# Fitting a nanobody to the strands of a DUF4926 protein

A binding site built largely from beta strands poses two chemical problems at once. Exposed backbone groups need hydrogen bond partners at the right distance and angle, while the side chains around them, some oily and some charged, each need suitable company. Here the site belongs to a bacterial DUF4926 domain-containing protein, and the binder is a nanobody.

Target sequence: MELPCDVLLHNSLIGLKGTAGTLVRINEAGYYEVDLTFGDKTHRVMLPIADTVVIEREPQPAGIEADFEIER

Starting nanobody: QLQLVESGGGLVQAGGSLRLSCTASGRTFAMGWFRQGPGKEREFVASIIWGEDNTYYADSVKGRFTISRDNAKNTLYLQMNSLKSEDTAVYYCAKLRFEIVDFPEANAKAVDVWGKGTRVTVSS

Here is the predicted structure of the unmutated complex.
């Protein structure tokens, strides 16, 4: 996987439900470094790996389904 | 559910120093300090990510305040040097669920647990 890459993020503890972002780095200390847009700006956010599901936004092979829902 | 208990606040003259402590139970991703001055909104002061001890500071305290931790005691510290009257506030310890690096004033959104606060008064 080449970084940075476009991802979908799920973390129910902070309200990320298939939220689009850019994964910039996976830190060995146990967190993702992501760029997320809220308000009118993109911010660098550190998310704990243990509570965060990251799904790469590359094309999926036929027959693979996403395991999350997006709500607004 | 678990409380954070701050200590170390008090009255100090401008130019002086204080060290705040916050005892927590359990592990967390990150912790930080916030403060609320008279007639002001609560604002971010400093935070630390537990893993690599990455630290972040509000511009107003950079070079004067140092956040640190003692993992064996589950204790967060804020060393405050060169205190100014503008530093007068109630200081709150907080556990963070995530960290916003380039806009740390928004880290109040990340708070899971707030402490009760400890008052710091800097007299001229």
């Amino acid at each position: 996987m080449e970084l940075p890459c476009d991802v979908l993020l799920h973390n129910s503890l902070i309200g990320l439900k298939g939220t689009a972002g850019t994964l910039v780095r996976i830190n060995e200390a146990g967190y993702y470094e992501v760029d997320l847009t809220f308000g009118d700006k993109t911010h660098r956010v550190m998310l704990p790996i243990a509570d965060t599901v990251v799904i790469e936004r590359e094309p999926q092979p036929a027959g693979i389904e996403a395991d999350f829902e997006i709500e607004r | 559910q678990l409380q954070l208990v701050e200590s170390g606040g008090g009255l100090v003259q401008a130019g002086g120093s204080l060290r705040l402590s916050c005892t927590a139970s359990g592990r967390t991703f990150a912790m930080g300090w916030f403060r609320q001055g008279p007639g002001k909104e609560r604002e971010f002061v400093a935070s630390i990510i537990w893993g690599e001890d990455n630290t972040y500071y509000a511009d107003s305290v950079k070079g004067r305040f140092t956040i640190s931790r003692d993992n064996a005691k589950n204790t967060l510290y804020l060393q405050m040097n060169s205190l100014k009257s503008e530093d007068t506030a109630v200081y709150y310890c907080a556990k963070l669920r995530f960290e916003i690096v380039d806009f740390p004033e928004a880290n109040a959104k990340a708070v899971d647990v707030w402490g009760k606060g400890t008052r710091v008064t800097v007299s001229s």

Every structure and outcome here is a computer prediction, with nothing measured at the bench. Residues are numbered sequentially along each chain, without an antibody numbering scheme. Each mutant is built on the baseline, the best design so far, and compared with it. All swaps are in the binder.

## 1. What do F29L and F98I do together?

Result: The pair is predicted to weaken binding, so the starting design remains the baseline. There, the binder's F29 rests against target Y31, M46, L47 and P48, and its F98 against target I14, V45 and L47. With both rings replaced by smaller aliphatic groups, the nanobody has no reliable placement. Being hydrophobic is apparently not enough at one or both positions.

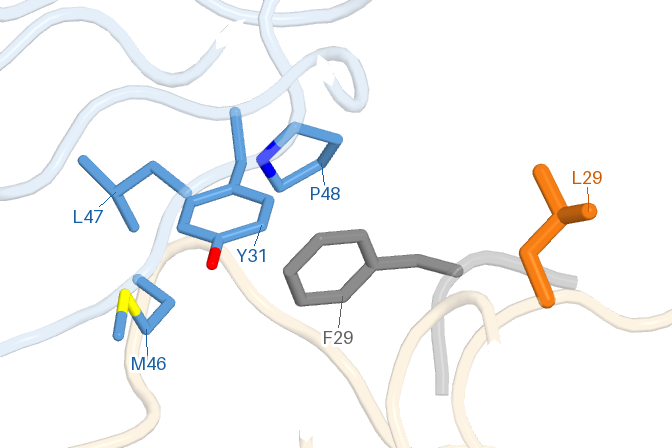
F29L overlaid on the baseline pose, with the old side chain gray, the new one orange, and target Y31, M46, L47 and P48 blue. The close-ups each come from a single predicted structure, whose polar contacts are dashed; the description keeps to bonds found in a majority of the models.

## 2. How does the binder take D53G and R97N?

Result: Predicted binding is about the same, and the baseline stays. Binder position 53 has no stable contact in either form. N97 still touches target I14 but lacks the arginine's hydrogen bond to the target's L13 backbone, and binder I49 loses touch with target Y31. Neither lost contact seems essential here.

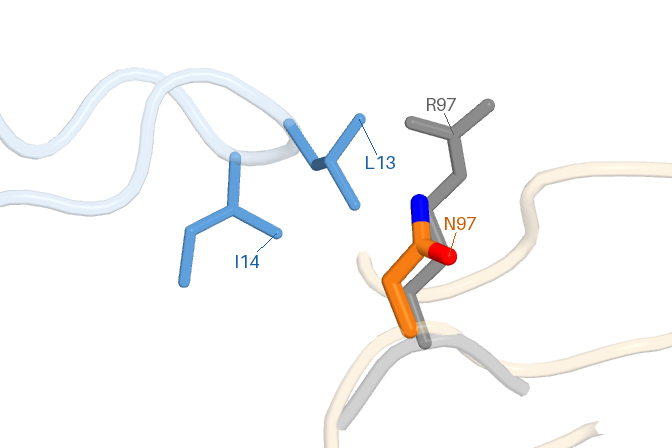
R97N beside target L13 and I14.

## 3. What about F29Y with F98P?

Result: This mutant is a poorer predicted binder and is set aside. Its position on the target is uncertain. Tyrosine adds a hydroxyl in largely oily surroundings, while proline removes an aromatic ring and constrains the backbone. Either could disturb the packing that the two phenylalanines supply.

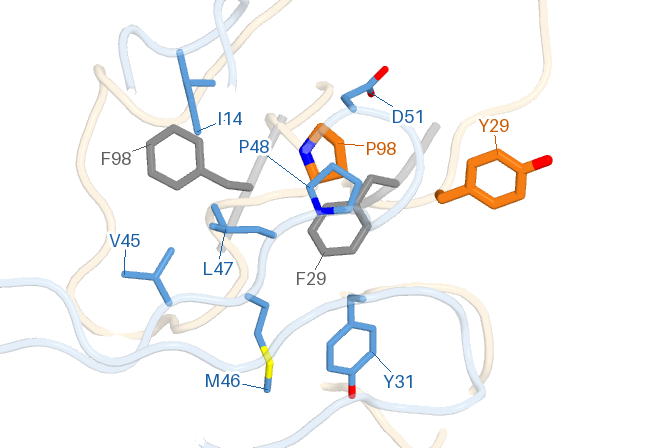
F29Y and F98P overlaid on the baseline pose, near target I14, Y31 and V45 through P48.

## 4. Do E99D and D102P change the fit?

Result: The swaps are expected to hurt, and neither is kept. In the baseline, binder E99 pairs backbone to backbone with target M46, and binder D102 hydrogen bonds to target H43 and the R44 backbone. No dependable pose emerges for the mutant, perhaps because aspartate and proline both tend to disfavor regular strand pairing.

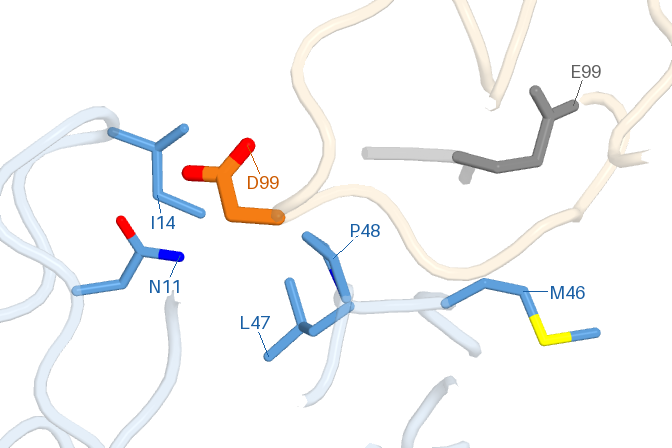
E99D overlaid on the baseline pose, near target I14, M46, L47 and P48.

## 5. What follows from G51S and E52D?

Result: The mutant is predicted to bind far more tightly and becomes the baseline. Binder G51 only grazes target A29, whereas serine sits against it and hydrogen bonds to its backbone. The shorter acid at binder position 52 keeps its contact with A29 and trades a hydrogen bond to target N27 for both a bond and packing with target Y31.

Binder I100 loses contact with target F38, but the closer fit of these two small polar residues plausibly outweighs that.

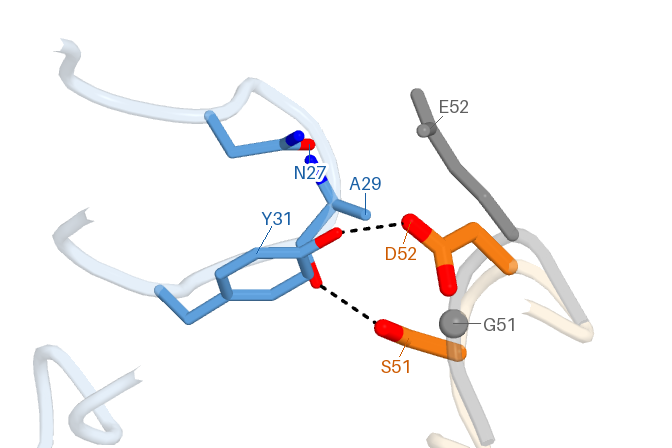
G51S and E52D with target N27, A29 and Y31.

## 6. How do Y56N and F98W fare?

Result: They are predicted to weaken binding greatly and are dropped. Binder Y56 only brushes target M46, while binder F98 fits against three hydrophobic side chains. The mutant cannot be placed with confidence. Crowding by the larger tryptophan is a reasonable suspect, though Y56N may contribute.

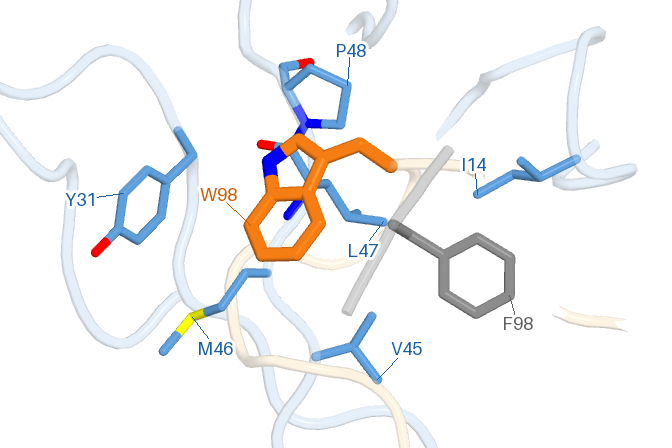
F98W overlaid on the baseline pose, among target I14, Y31 and V45 through P48.

## 7. What is the effect of N54S and A106D?

Result: This is a better predicted binder, and both swaps carry forward. Binder position 54 skims target Y31 before and after. The clearer change is at 106, where alanine has no lasting contact but aspartate forms a salt bridge with target K41 and a hydrogen bond with target H43. Binder D102 also gains packing against target R44. Placing an acid beside a lysine probably explains much of the gain.

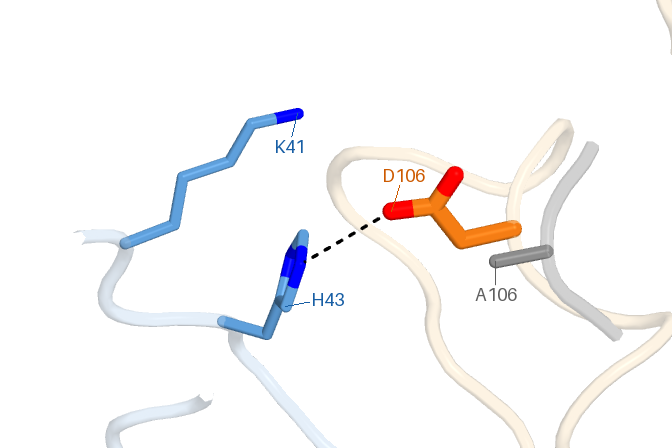
A106D with target K41 and H43.

## 8. Where do R27K and F29Y lead?

Result: The mutant is far inferior by the score, so the baseline holds. K27 gives up the arginine's faint contact with target A50 and D51. Y29 still meets target Y31 and P48 and adds a hydrogen bond to the M46 backbone, but no longer packs against M46 or L47. Binder S51 also loses its packing with target A29, and binder R97 its bond to target L13. A new hydrogen bond may be poor payment for lost hydrophobic contact.

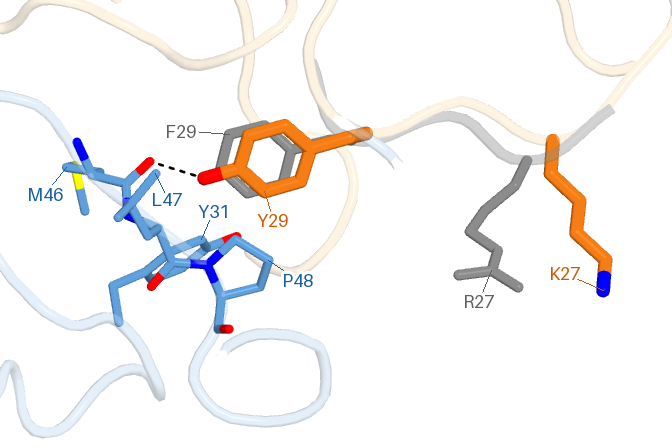
F29Y and R27K with target Y31, M46, L47 and P48, the old binder overlaid on the new pose.

## 9. What happens with S51G and R97P?

Result: Predicted binding is much weaker, and the pair is discarded. No trustworthy pose remains to inspect. Glycine removes the serine side chain that engages target A29, while proline replaces the arginine beside target L13 and I14. Since asparagine is tolerated at 97, any harm from proline may come from its backbone constraint.

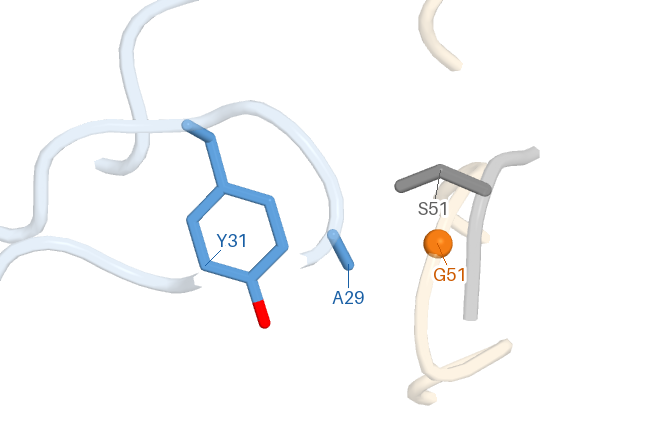
S51G overlaid on the baseline pose, beside target A29 and Y31.

## 10. How does F29L with R97A compare?

Result: It is a much poorer predicted binder and goes no further. Leucine reaches target Y31, M46 and P48 but misses L47. Alanine loses the bond to target L13 and only grazes target I14 and P48, while binder D52 stops packing against target A29 and Y31. Shrinking both side chains appears to loosen the interface beyond the swapped positions.

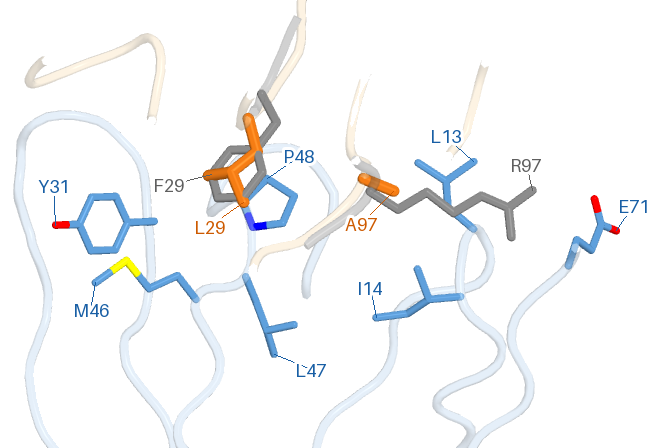
F29L and R97A with target L13, I14, Y31 and M46 through P48.

## 11. And F29T with R97W?

Result: These swaps are expected to hurt badly, leaving the baseline unchanged. The binding arrangement is unresolved, so any explanation is tentative. Threonine is probably too small and polar to cover the target's Y31, M46, L47 and P48 as phenylalanine does, and tryptophan may sit awkwardly beside target I14.

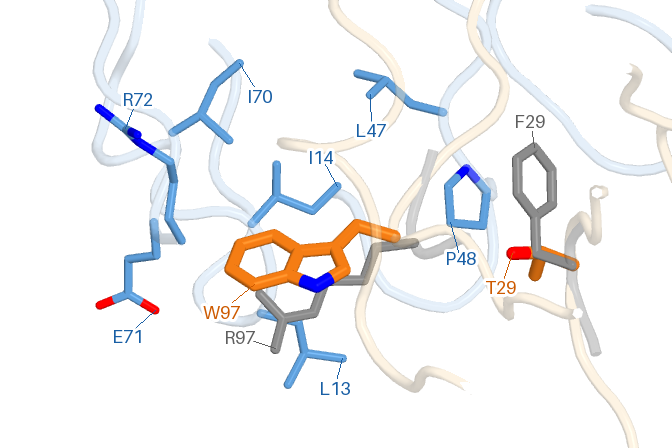
F29T and R97W overlaid on the baseline pose, near target L13, I14, L47 and P48.

## 12. What comes of S51I and F98W?

Result: The mutant is predicted to bind far more weakly and is not kept. It settles into no convincing pose. Isoleucine lacks the hydroxyl that serine offers the target's A29 backbone, and tryptophan may again be too large beside target I14, V45 and L47. Their shares of the loss cannot be separated.

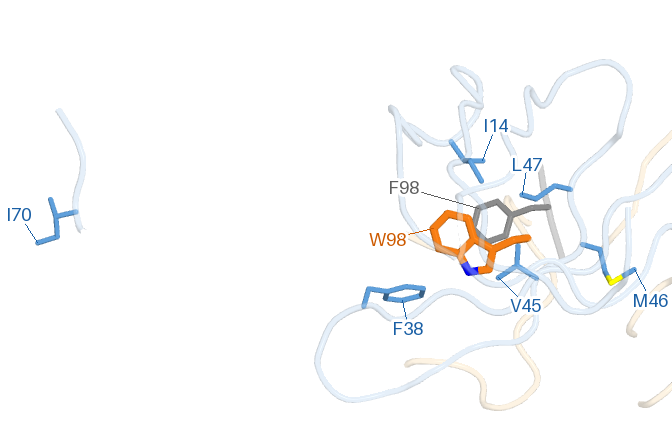
F98W among target I14, F38, V45, M46 and L47.

## 13. Do I100F and D102T make a difference?

Result: Together they are predicted to weaken binding sharply, and the baseline stands. Before the swaps, binder I100 lies against target F38 and H43, and binder D102 both touches and hydrogen bonds to target H43 and R44. Afterward, the placement is too uncertain to read. A bulky ring at 100 might push this stretch out of line, or threonine might suit 102 poorly.

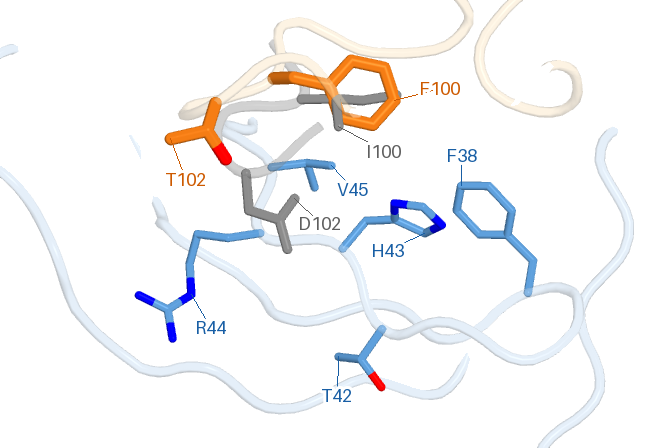
I100F and D102T with target F38 and T42 through V45.

## 14. What do E99V and K109M do?

Result: The pair is predicted to strengthen binding and joins the baseline. V99 keeps the glutamate's backbone hydrogen bond and packing with target M46, and valine's preference for strands and oily neighbors may suit that role. M109 reaches target F38, where lysine makes no stable contact. Either swap could supply the gain, which comes even though binder R97 loses its bond to target L13.

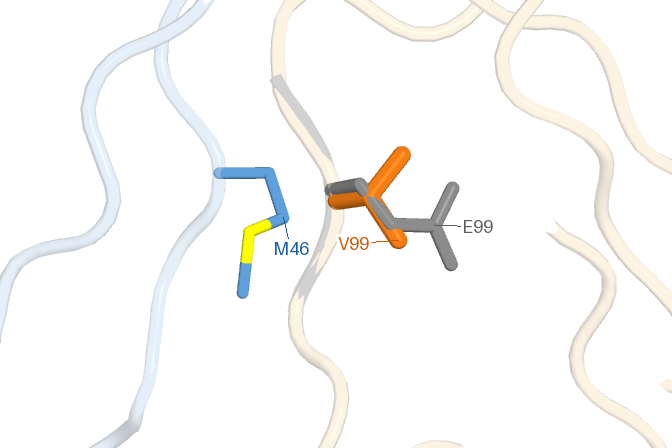
E99V beside target M46.

## 15. How do S51K and F103W turn out?

Result: This mutant is inferior by the score and is left behind. Tryptophan keeps the phenylalanine's contact with target H43 and adds one with K41. Lysine, however, scarcely reaches target A29, losing the serine's hydrogen bond and packing. That loss may count for more than the wider aromatic contact.

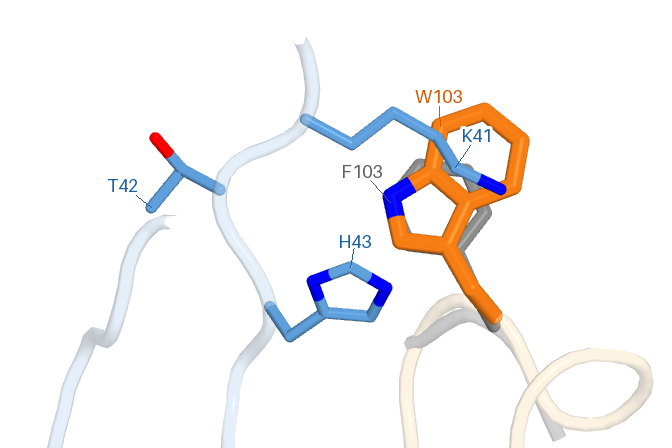
F103W with target K41, T42 and H43.

## 16. What about I49M and D106V?

Result: Much weaker binding is predicted, so neither swap stays. Methionine covers target Y31 and M46 as isoleucine does, but valine loses the salt bridge to target K41 and all contact with H43. Binder I100 gains packing against target F38 and V45, while binder D102 loses its packing against target R44. The missing acid at 106 is the likeliest cause, in keeping with mutant 7.

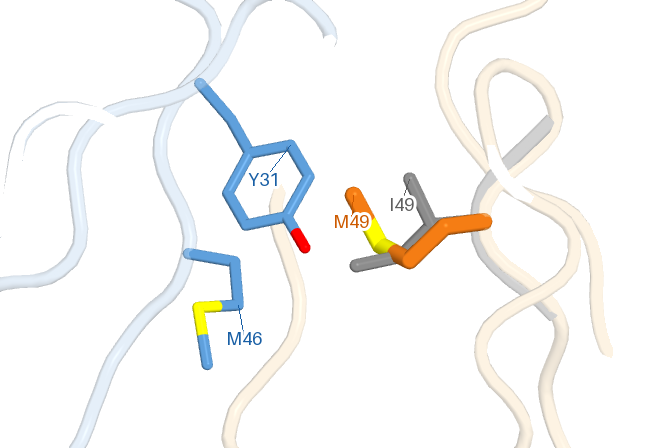
I49M beside target Y31 and M46.

## 17. How does the interface respond to F29I and I100D?

Result: The design is a far poorer predicted binder and is passed over. I29 touches the same four target residues as phenylalanine, and D100 stays against target H43 and adds a hydrogen bond to it. Binder R97 re-engages target L13, while binder D52 loses packing with target Y31. These contacts do not explain so large a drop. One possibility is the cost of stripping water from a charge at 100.

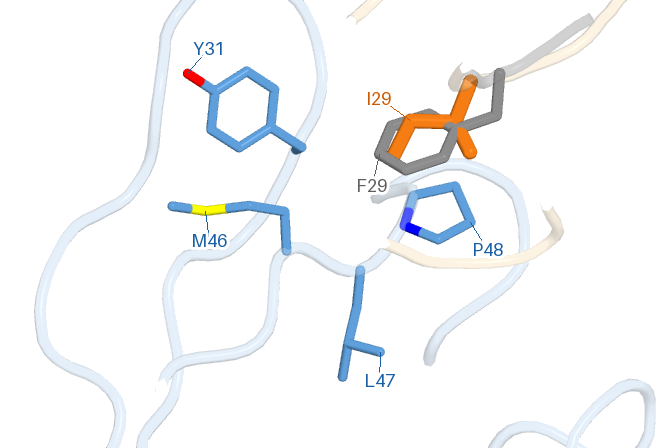
F29I with target Y31, M46, L47 and P48.

## 18. What is the outcome of D102I and F103Y?

Result: The mutant is roughly level by the score, and the baseline is retained. I102 still lies against target R44 but loses the bond to its backbone and the contact with H43. Y103 extends from target H43 to K41 and T42 as well. The two changes may offset each other, or both may matter little.

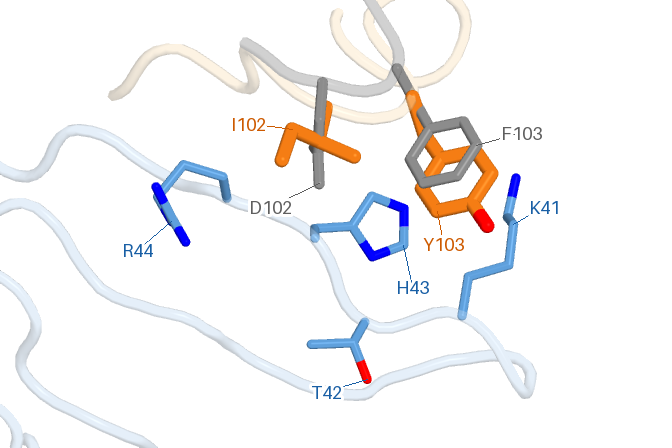
D102I and F103Y with target K41 through R44.

## 19. What happens with F98Y and V101T?

Result: Expected binding hardly changes, and the swaps are not adopted. Tyrosine meets target I14, V45 and L47 just as phenylalanine does. Threonine preserves the backbone pairing with target R44 and the contact with M46, exchanging packing against R44 for another hydrogen bond to its backbone. Binder R97 regains its bond to target L13. Both swaps roughly conserve shape, which may matter more here than added polarity.

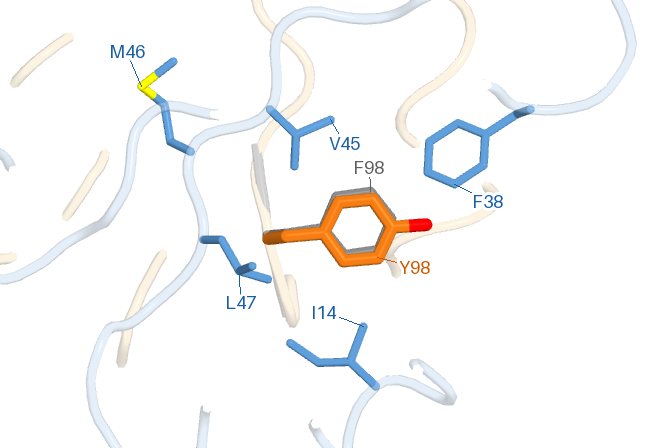
F98Y among target I14, F38, V45, M46 and L47.

## What this target wants from a binder

The best design overall is mutant 14, which carries G51S, E52D, N54S, E99V, A106D and K109M. It is predicted to bind far more tightly than the start, and its interface is modelled with confidence.

Final nanobody: QLQLVESGGGLVQAGGSLRLSCTASGRTFAMGWFRQGPGKEREFVASIIWSDDSTYYADSVKGRFTISRDNAKNTLYLQMNSLKSEDTAVYYCAKLRFVIVDFPEDNAMAVDVWGKGTRVTVSS

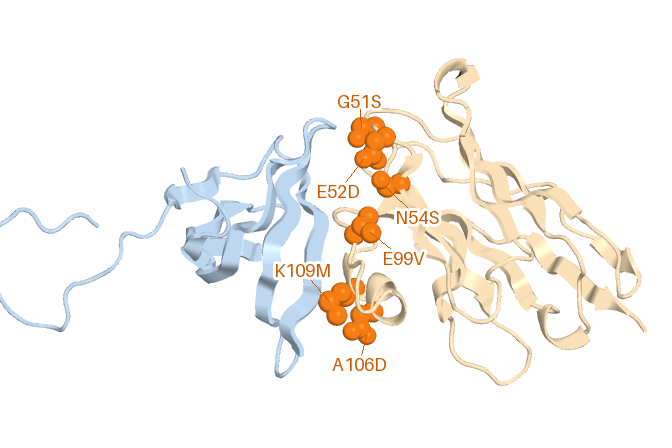
The whole final complex, with the target pale blue, the binder pale orange and the side chains that differ from the start as orange spheres.

Because the swaps come in pairs, preferences at single positions are inferences. The predictions favor two aromatic anchors on the binder: F29 against target Y31, M46, L47 and P48, and F98 against target I14, V45 and L47, with tyrosine tolerated at 98. Binder V99 and V101 pair their backbones with target M46 and R44, a role that seems to suit beta-branched side chains. Binder I49 adds hydrophobic cover over target Y31 and M46, I100 and F103 over target H43, and M109 over target F38.

Around that core, the predictions favor short polar side chains with specific partners: binder S51 and D52 at target A29 and Y31, and an acid at binder 106 facing target K41 and H43. The hydrogen bonds made by binder R97 and D102 look more negotiable.

The changes to avoid, judging by the poorer predicted binders, are replacing the phenylalanine at 29, putting tryptophan or a nonaromatic residue at 98, placing a ring or an acid at 100, and introducing proline at 97, 98 or 102. The predictions likewise disfavor giving up the serine at 51 or the aspartate at 106, even when new contacts appear elsewhere.